Designing an antibody against a MoaD/ThiS family protein

A tyrosine at the end of a strand, the only one in the target, is the landmark of this site. The target is a MoaD/ThiS family protein from a Nitrososphaerales archaeon, and the binder is an antibody Fv, numbered sequentially along each chain. All structures and binding effects here come from computation; none has been measured.

Target: MIKVKAYGHLAKALGKAELEIDKSEIKVKDILALITSSDTNKSRFSPLTVLIAINGVEISALNREDTIVKSGDELTLIPITHGG

Starting antibody: VH: EVQLQESGPGLVKPSETLSLTCTVSGDSIGVILWNWIRQPPGRALEWMGYILYSGITSYSLSLRSRITISRDTSKNQYSLRLSSVTAADTAMYYCALFYVKQIALAYWGQGTTVTVSS VL: DIVLTQSPSSLSASVGDRVTITCRASESIDDPFAGAVHWFQQKPGKAPKLLIYLNNKLASGVPSRFSGSGSGTDFTLTISSLQPEDFATYYCQQSYDSLLTFGQGTKLEIK

Predicted complex (target, then binder):
Amino acid sequence: MIKVKAYGHLAKALGKAELEIDKSEIKVKDILALITSSDTNKSRFSPLTVLIAINGVEISALNREDTIVKSGDELTLIPITHGG
Amino acid sequence: EVQLQESGPGLVKPSETLSLTCTVSGDSIGVILWNWIRQPPGRALEWMGYILYSGITSYSLSLRSRITISRDTSKNQYSLRLSSVTAADTAMYYCALFYVKQIALAYWGQGTTVTVSS
Amino acid sequence: DIVLTQSPSSLSASVGDRVTITCRASESIDDPFAGAVHWFQQKPGKAPKLLIYLNNKLASGVPSRFSGSGSGTDFTLTISSLQPEDFATYYCQQSYDSLLTFGQGTKLEIK
């Protein structure tokens, strides 16, 4: 299971602060697609408006949206810019 | 353990640019936002802005037109530039680190005073 | 833009008193799942120190007489039995959005 933690207004937008993804591996961009249920949330969960970290390491230090997240990892989502 | 040290000129002339550097030493694993905060004498803390590892910045609305935050990863430093200063910019300036574990500003520098005066 | 308004702006209290400080947000920052409000203590001439994070979590090394609570627009810092070292200025701060705004502060003075 991959754990996703959302903070600030992102948790409110999702209706929960934590969710689990039952995949052995998946790209960050595909996780973002899974957790947004409509186009309204799409801009709210963009790498331009959300800090995305895997096990405390921000994805720009990895492979950005193409970074592979594996079972046992924790993805953290934090709002960073006013926009959307 | 992380240590922060602000440095830069303590006196800046009106209309010039205030420039400060924060040197970060020690283990910064889990730090996700590099922040500047200021506090005018006898007044409240004011968040100014932060920078991410990616170079993306976020600035307070009141300072957005005058502020630039940048970092130099080769020197483990990040910097503040504030243009067109006035006496209202006289303050204690802090650097502070936002950690993923607390989602909060968990570590602060000691601060450095900048006075804007002729 | 989220504005945090603390109440009271200042207060005087005696050692042993129970003290409550409130922080009101200009819009709901109700995150019932994770929290978004943090509390800092600042003594004269020193940098702020994190006390409480994510509404109600105690920072490392902070005495248990400090506690946080609240949701929606109303958040509270409580000191259950005031000690001499607790006379300071207290700030709330939010991380609900990308602007990490502070409240205006509450100065706690010895009576």
């Amino acid at each position: 299971m991959i754990k996703v933690k959302a903070y600030g207004h992102l948790a409110k937008a999702l209706g929960k602060a934590e969710l689990e993804i039952d995949k052995s591996e998946i790209k960050v961009k595909d996780i973002l697609a899974l957790i947004t249920s409509s186009d309204t949330n799409k801009s709210r969960f963009s790498p331009l408006t959300v800090l995305i970290a895997i096990n405390g390491v921000e994805i720009s230090a990895l492979n950005r949206e193409d970074t592979i997240v594996k079972s046992g990892d924790e993805l953290t989502l934090i709002p960073i810019t006013h926009g959307g | 353990e992380v240590q922060l040290q602000e440095s830069g000129p303590g006196l800046v002339k009106p209309s010039e640019t205030l420039s400060l550097t924060c040197t970060v030493s020690g283990d910064s694993i889990g730090v996700i936002l590099w922040n500047w905060i200021r506090q005018p004498p006898g007044r409240a803390l004011e968040w100014m802005g932060y920078i991410l590892y990616s170079g993306i910045t976020s600035y307070s609305l009141s300072l957005r037109s005058r502020i630039t935050i940048s970092r130099d990863t080769s020197k483990n430093q990040y910097s503040l530039r504030l243009s067109s200063v006035t006496a209202a910019d006289t303050a204690m300036y802090y650097c502070a680190l936002f950690y993923v574990k607390q989602i909060a500003l968990a570590y602060w520098g000691q601060g450095t005073t900048v006075t804007v005066s002729s | 833009d989220i504005v945090l308004t603390q109440s009271p702006s200042s207060l005087s209290a005696s050692v042993g008193d129970r003290v409550t400080i409130t922080c009101r947000a200009s819009e709901s920052i109700d995150d019932p799942f994770a929290g978004a409000v943090h509390w800092f203590q600042q003594k004269p001439g020193k940098a702020p120190k994190l006390l409480i994070y994510l509404n109600n979590k105690l920072a490392s090394g902070v005495p248990s007489r400090f506690s946080g609570s609240g949701s929606g627009t109303d958040f509270t810092l409580t000191i259950s039995s005031l000690q001499p070292e607790d006379f300071a200025t207290y700030y709330c701060q939010q991380s609900y959005d990308s602007l990490l705004t502070f409240g205006q502060g509450t100065k706690l003075e010895i009576k």

That tyrosine, target Y7, meets heavy-chain I103 and light-chain A34. The heavy chain also covers target L51, I78 and I80, while the light chain reaches target G8 and H9, the G15–A17 loop and the tail around T81. Each design mutates the incumbent, the best sequence so far, and is compared with it.

Design 1. Heavy-chain S54R replaces a CDR-H2 serine whose backbone hydrogen-bonds to target S60, and light-chain D97L replaces a CDR-L3 aspartate that grazes target H9. The pair is computed to be unfavorable. No reliable binding mode emerges, so the cause is uncertain, though arginine may be too bulky where the backbone lies so near the target.

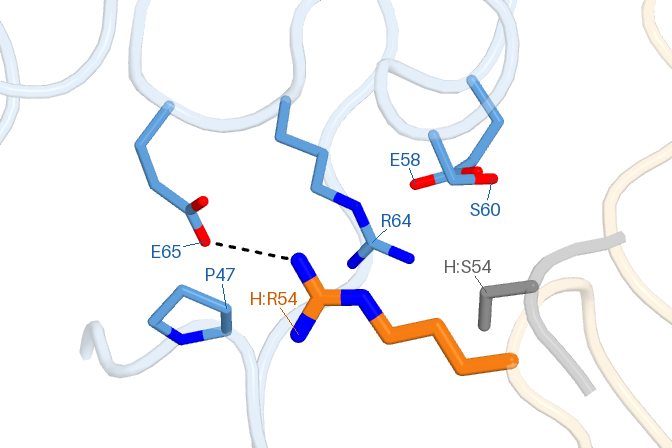
Heavy-chain S54R near target E58, S60 and R64, with the old side chain gray, the new one orange and target residues blue. Throughout, dashed lines are the polar contacts of just the one model drawn; the text goes by what most predictions agree on, which may be fewer bonds.

Design 2. Heavy-chain I56G removes a CDR-H2 side chain that brushes target P47 and I80, while heavy-chain I103E changes the CDR-H3 residue lying against target Y7 and I78. The predicted loss is large, and the antibody cannot be placed with confidence. Putting a carboxylate against a nonpolar patch is probably costly, but the glycine may contribute too.

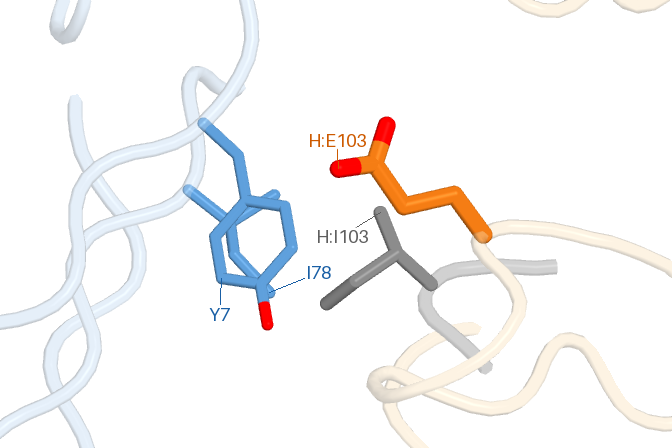
Heavy-chain I103E with target Y7 and I78.

Design 3. Heavy-chain Y50K and S54W accompany light-chain Y96S. Heavy-chain Y50 skims target P79–T81, and heavy-chain S54 bonds to target S60. Light-chain Y96 rests on target G8 and H9, with a backbone-to-backbone hydrogen bond to the latter. This is a much poorer predicted binder, with no trustworthy geometry. Removing two aromatic rings and crowding the serine's position could each do harm.

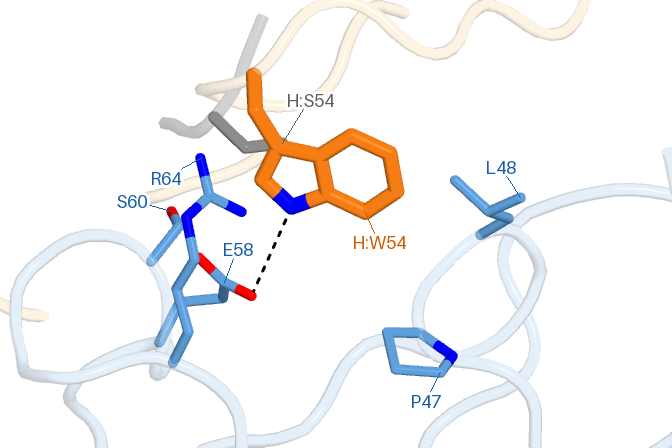
Heavy-chain S54W near target L48, E58 and S60.

Design 4. Heavy-chain L33I alters a CDR-H1 residue that just reaches target L51. Light-chain S98K replaces a serine that sits against target I80 and T81 and bonds to the T81 backbone. The result is a predicted gain, and both mutations enter the incumbent. The isoleucine packs against target L51, the lysine's backbone bonds to target T81, and heavy-chain Y50, Y59 and F98 gain contacts. The benefit may come from this broader settling.

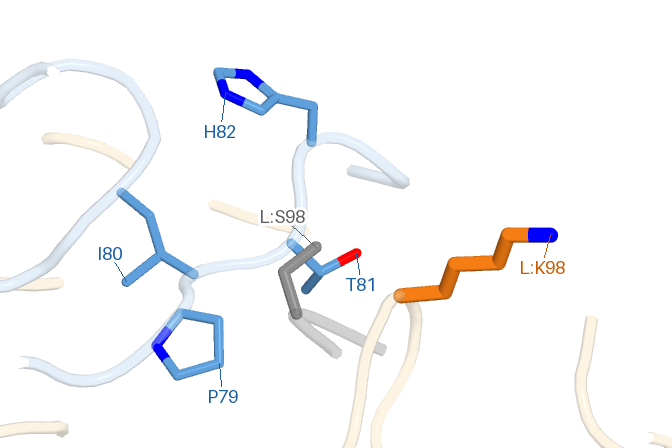
Light-chain S98K beside target I80, T81 and H82.

Design 5. Light-chain F33Y adds a hydroxyl to the CDR-L1 ring covering target A11 and G15–A17, and light-chain Y96R replaces the ring on target G8 and H9. Together they are predicted to destabilize the complex severely. The new tyrosine keeps its patch, adds target K12 and bonds to the target G15 backbone, but the arginine finds no lasting contact. That makes the arginine the likelier culprit.

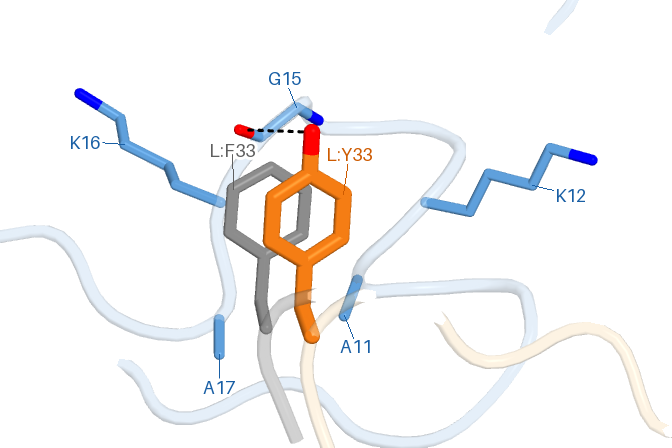
Light-chain F33Y with target A11, K12 and G15–A17.

Design 6. Heavy-chain I32V and L52I reshape two aliphatic residues that both lie on target L51. This is predicted to stabilize the complex, and it becomes the incumbent. Both keep that contact, while heavy-chain Y50 and I56 and light-chain K98 now close on target I80. Hydrogen bonds from heavy-chain S58 and R64 to the target's tail disappear, suggesting that better nonpolar packing outweighs them.

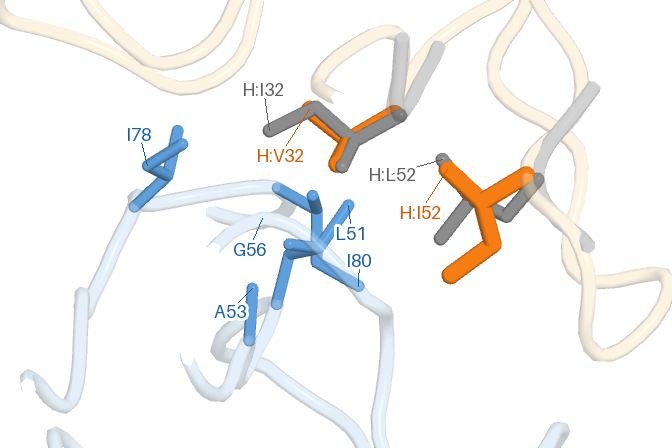
Heavy-chain I32V and L52I near target L51, I78 and I80.

Design 7. Heavy-chain G30L adds a side chain where the glycine grazes target G56, heavy-chain I56S changes a residue packed on target I80, and light-chain F33L replaces the ring over target A11 and G15–A17. The combination is computed to be strongly unfavorable. The heavy-chain leucine adds nothing, the serine lets go of the target, and the light-chain leucine reaches only target K16 and A17. Thinner packing in both chains is a plausible cause.

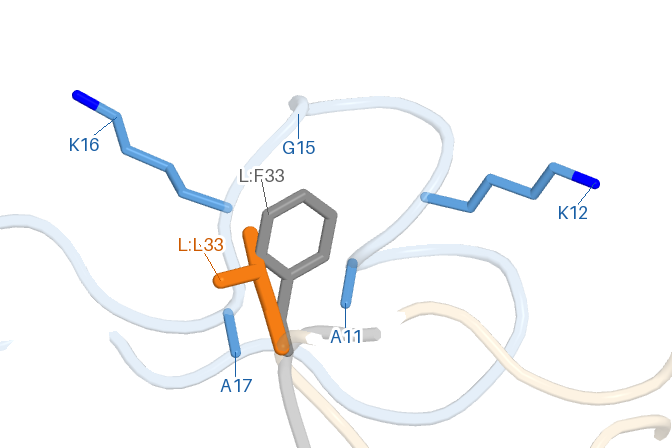
Light-chain F33L with target A11 and G15–A17.

Design 8. Heavy-chain G30S, heavy-chain V32L and light-chain Y96W enlarge residues that meet, respectively, target G56 (faintly), L51, and G8 and H9. The outcome is a predicted loss. The serine changes little, and the leucine extends to target A53 and E58. The tryptophan shifts toward target Y7, giving up H9 and the backbone bond. Heavy-chain F98 and light-chain K98 also lose packing, so the added bulk may unseat the antibody.

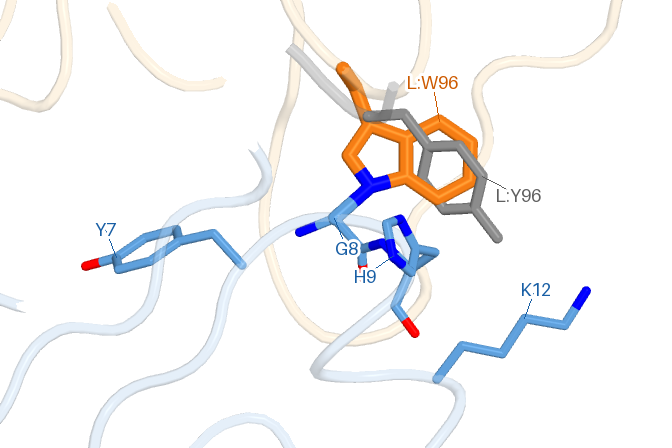
Light-chain Y96W with target Y7, G8 and H9.

Design 9. Heavy-chain F98W enlarges a ring on target I78. Light-chain D30W and D31H replace aspartates, the first grazing target K12 and the second bonded to the target G8 backbone. This is a poorer predicted binder. The heavy-chain tryptophan stays on target I78, but the light-chain one has no steady partner. The histidine moves to target A11 and K12, bonding to the latter's backbone, and light-chain A34 leaves target Y7, perhaps because CDR-L1 is displaced.

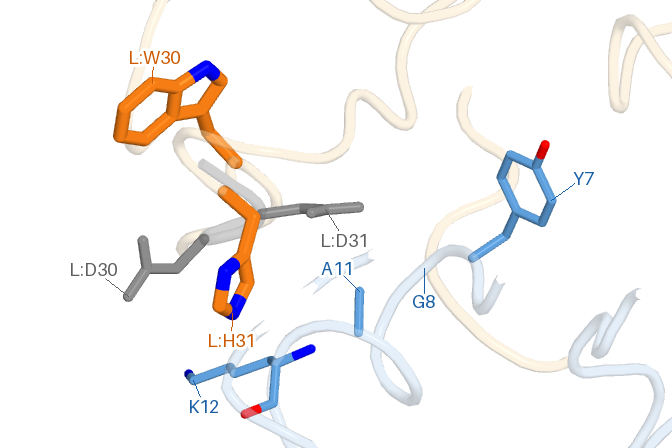
Light-chain D31H and D30W near target G8, A11 and K12.

Design 10. Light-chain S95N changes a serine in faint contact with target G8 and P79, and light-chain K98S restores the original residue against target I80 and T81. Predicted binding is essentially unchanged, so the incumbent stays. The asparagine makes no persistent contact, while the serine keeps the packing and adds hydrogen bonds to target H82. Those bonds bring no evident net benefit.

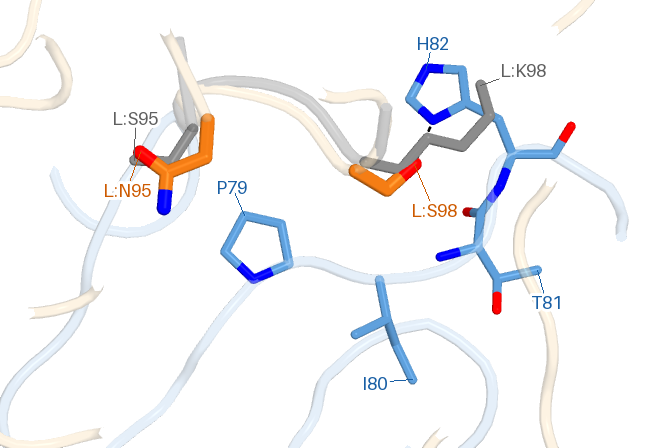
Light-chain K98S and S95N near target P79–H82.

Design 11. Heavy-chain S58R lengthens a residue with no stable target contact, and light-chain F33W enlarges the ring on target A11 and G15–A17. The pair is computed to be neutral. The tryptophan covers the same patch, and the arginine bonds to target T81 and the I80 backbone. Possibly offsetting this, heavy-chain Y50 leaves target I80 and light-chain Y96 loses its bond to target H9.

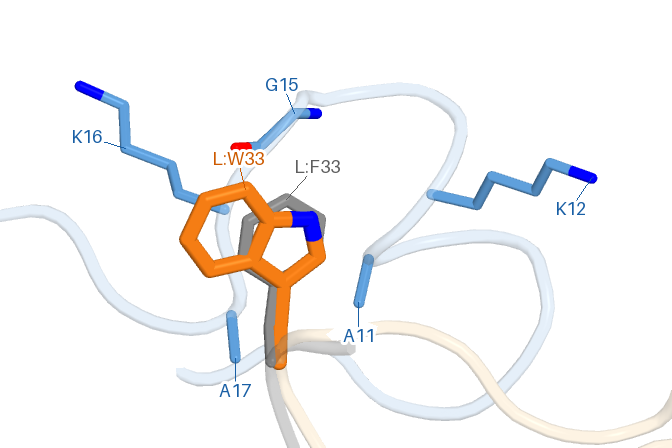
Light-chain F33W with target A11 and G15–A17.

Design 12. Light-chain D30Y, S95N and Y96W alter residues that, respectively, graze target K12, graze target G8 and P79, and hold target G8 and H9. The prediction hardly moves. The tyrosine packs on target K12, the asparagine is disengaged, and the tryptophan keeps only target G8. Light-chain D31 and L54 lose contacts, while heavy-chain I56 gains target L48. Tryptophan thus seems tolerable here, and cannot simply be blamed for design 8.

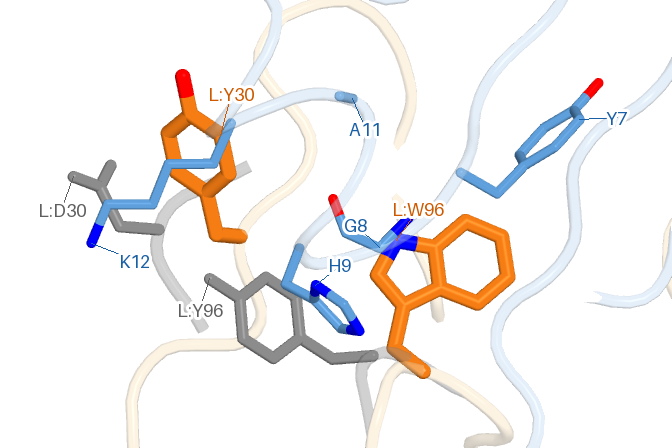
Light-chain Y96W and D30Y near target G8, H9 and K12.

Design 13. Heavy-chain V32P changes the valine on target L51, heavy-chain I103Y the isoleucine on target Y7 and I78, and light-chain F33L the ring on target A11 and G15–A17. A large predicted loss follows. The tyrosine keeps both partners, but the proline disengages and the leucine again misses target A11 and G15. Those vacated surfaces probably matter, though no mutation is isolated.

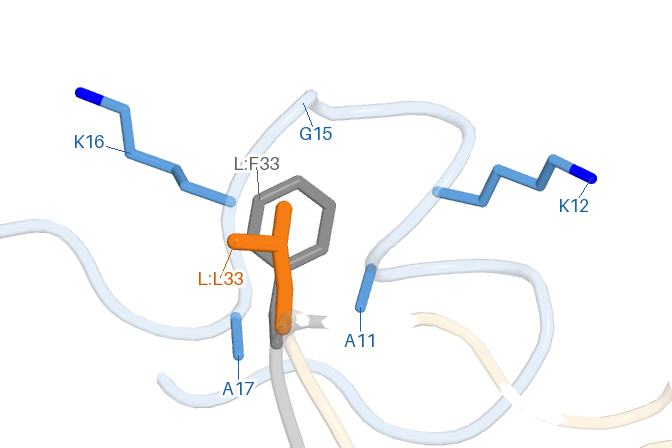
Light-chain F33L against target K16 and A17, with A11 and G15 nearby.

Design 14. Heavy-chain I33L restores leucine where isoleucine packs on target L51. It comes with light-chain S95N, at the fringe of target G8 and P79, and light-chain K98S, on target I80 and T81. This is a better predicted binder, and all three mutations carry forward. The leucine and asparagine touch only lightly, and the serine keeps its packing. However, heavy-chain I52 and Y53 now lie against target E58, with the tyrosine's backbone bonded to it. Only the leucine distinguishes this from design 10, so in this background it appears to help, perhaps by letting CDR-H2 settle.

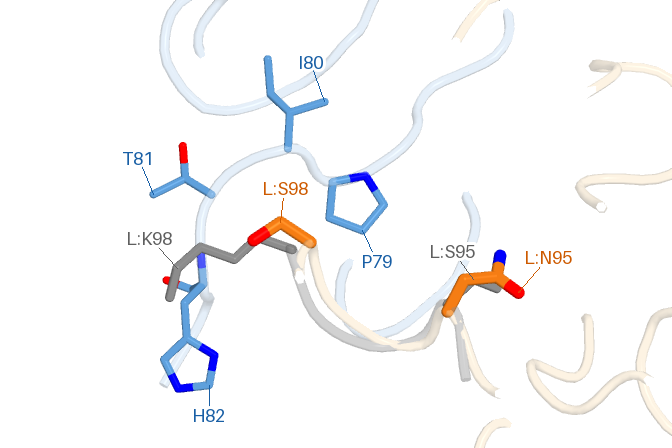
Light-chain K98S and S95N with target P79, I80, T81 and H82.

Design 15. Light-chain D31E lengthens a residue now only brushing target G8 and A11, and light-chain L54M changes a CDR-L2 leucine on target Y7. There is no appreciable predicted change, and neither is kept. The glutamate reaches target K12 and the methionine stays on target Y7, apparently serving as well as leucine.

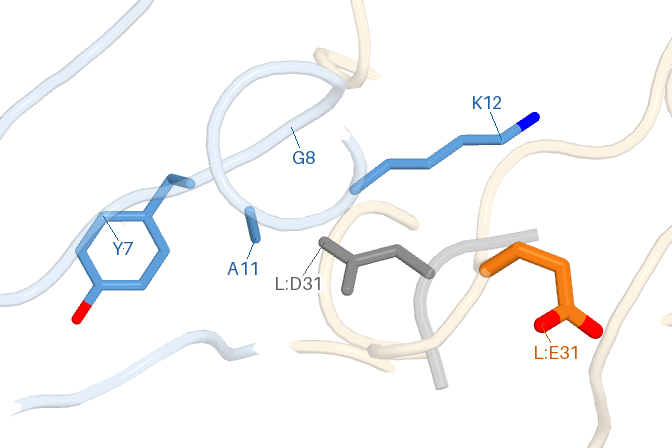
Light-chain D31E near target G8, A11 and K12.

Design 16. Heavy-chain S54A removes the hydroxyl from a residue whose backbone bonds to target E58 and S60. Light-chain D30E extends an aspartate that has no regular partner. The design is computed to be level with the incumbent, which stands. Alanine preserves the backbone bonds, suggesting the hydroxyl is dispensable. The glutamate forms a salt bridge with target K12, probably too exposed to be worth much.

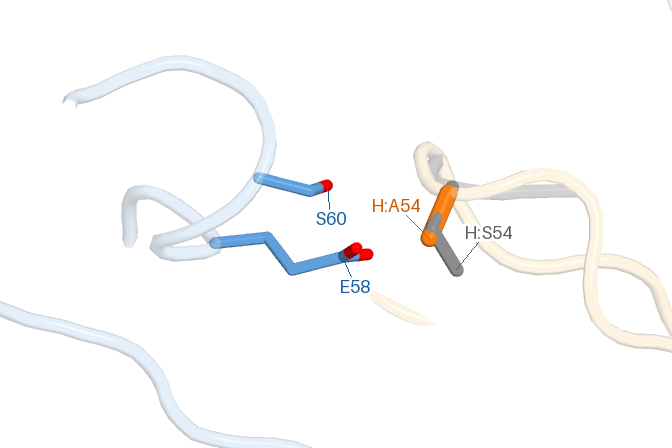
Heavy-chain S54A with target E58 and S60.

Design 17. Heavy-chain G30Q replaces a glycine now bonded backbone-to-backbone with target G56. Heavy-chain S54T adds a branch beside target E58 and S60, and light-chain S98V replaces the serine on target I80 and T81. The set is predicted to destabilize the complex. The glutamine bonds to the target N55 backbone instead, and the valine spreads across target P79–H82. The threonine loses the backbone bonds, and heavy-chain I52 and Y53 leave target E58, so the branch may push CDR-H2 away.

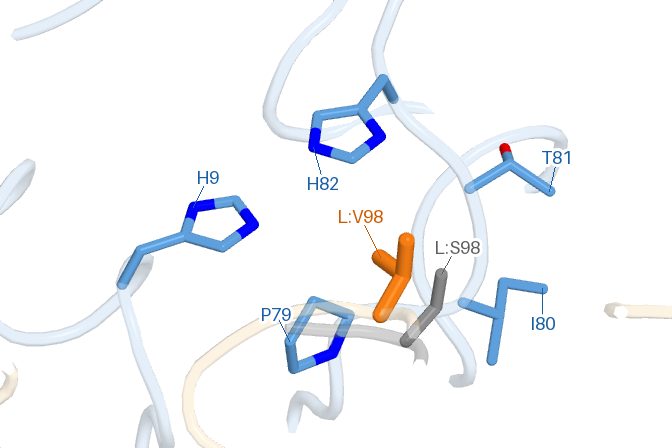
Light-chain S98V with target P79–H82.

The best overall is design 14, a far better predicted binder than the start, with a confidently modelled interface. Because it reverses both mutations of design 4, its net changes are just heavy-chain I32V and L52I and light-chain S95N.

Final antibody: VH: EVQLQESGPGLVKPSETLSLTCTVSGDSIGVVLWNWIRQPPGRALEWMGYIIYSGITSYSLSLRSRITISRDTSKNQYSLRLSSVTAADTAMYYCALFYVKQIALAYWGQGTTVTVSS VL: DIVLTQSPSSLSASVGDRVTITCRASESIDDPFAGAVHWFQQKPGKAPKLLIYLNNKLASGVPSRFSGSGSGTDFTLTISSLQPEDFATYYCQQNYDSLLTFGQGTKLEIK

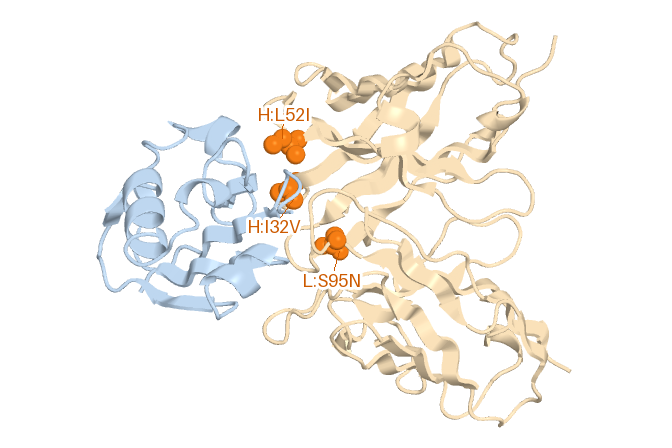
The whole final complex, with the target pale blue, the binder pale orange and side chains that differ from the start as orange spheres.

The predictions favor close nonpolar packing on target L51, I80, I78 and Y7, supplied by heavy-chain V32, I52, I56 and I103 with help from heavy-chain Y50. They also favor small residues where the backbone makes the hydrogen bonds: heavy-chain G30 at target G56, and serine or alanine at heavy-chain 54 against target E58 and S60. In the light chain they favor an aromatic ring at 33 over target G15–A17, and another at 96, where tyrosine best preserves the contact with target H9.

Mutations came in groups, so the warnings are inferences. The predictions argue against charge at heavy-chain 103 or light-chain 96, bulk or branching at heavy-chain 54, proline at heavy-chain 32, and shrinking heavy-chain 56 or light-chain 33. Extra polar contacts at the rim, with target K12 or H82, bring little predicted benefit.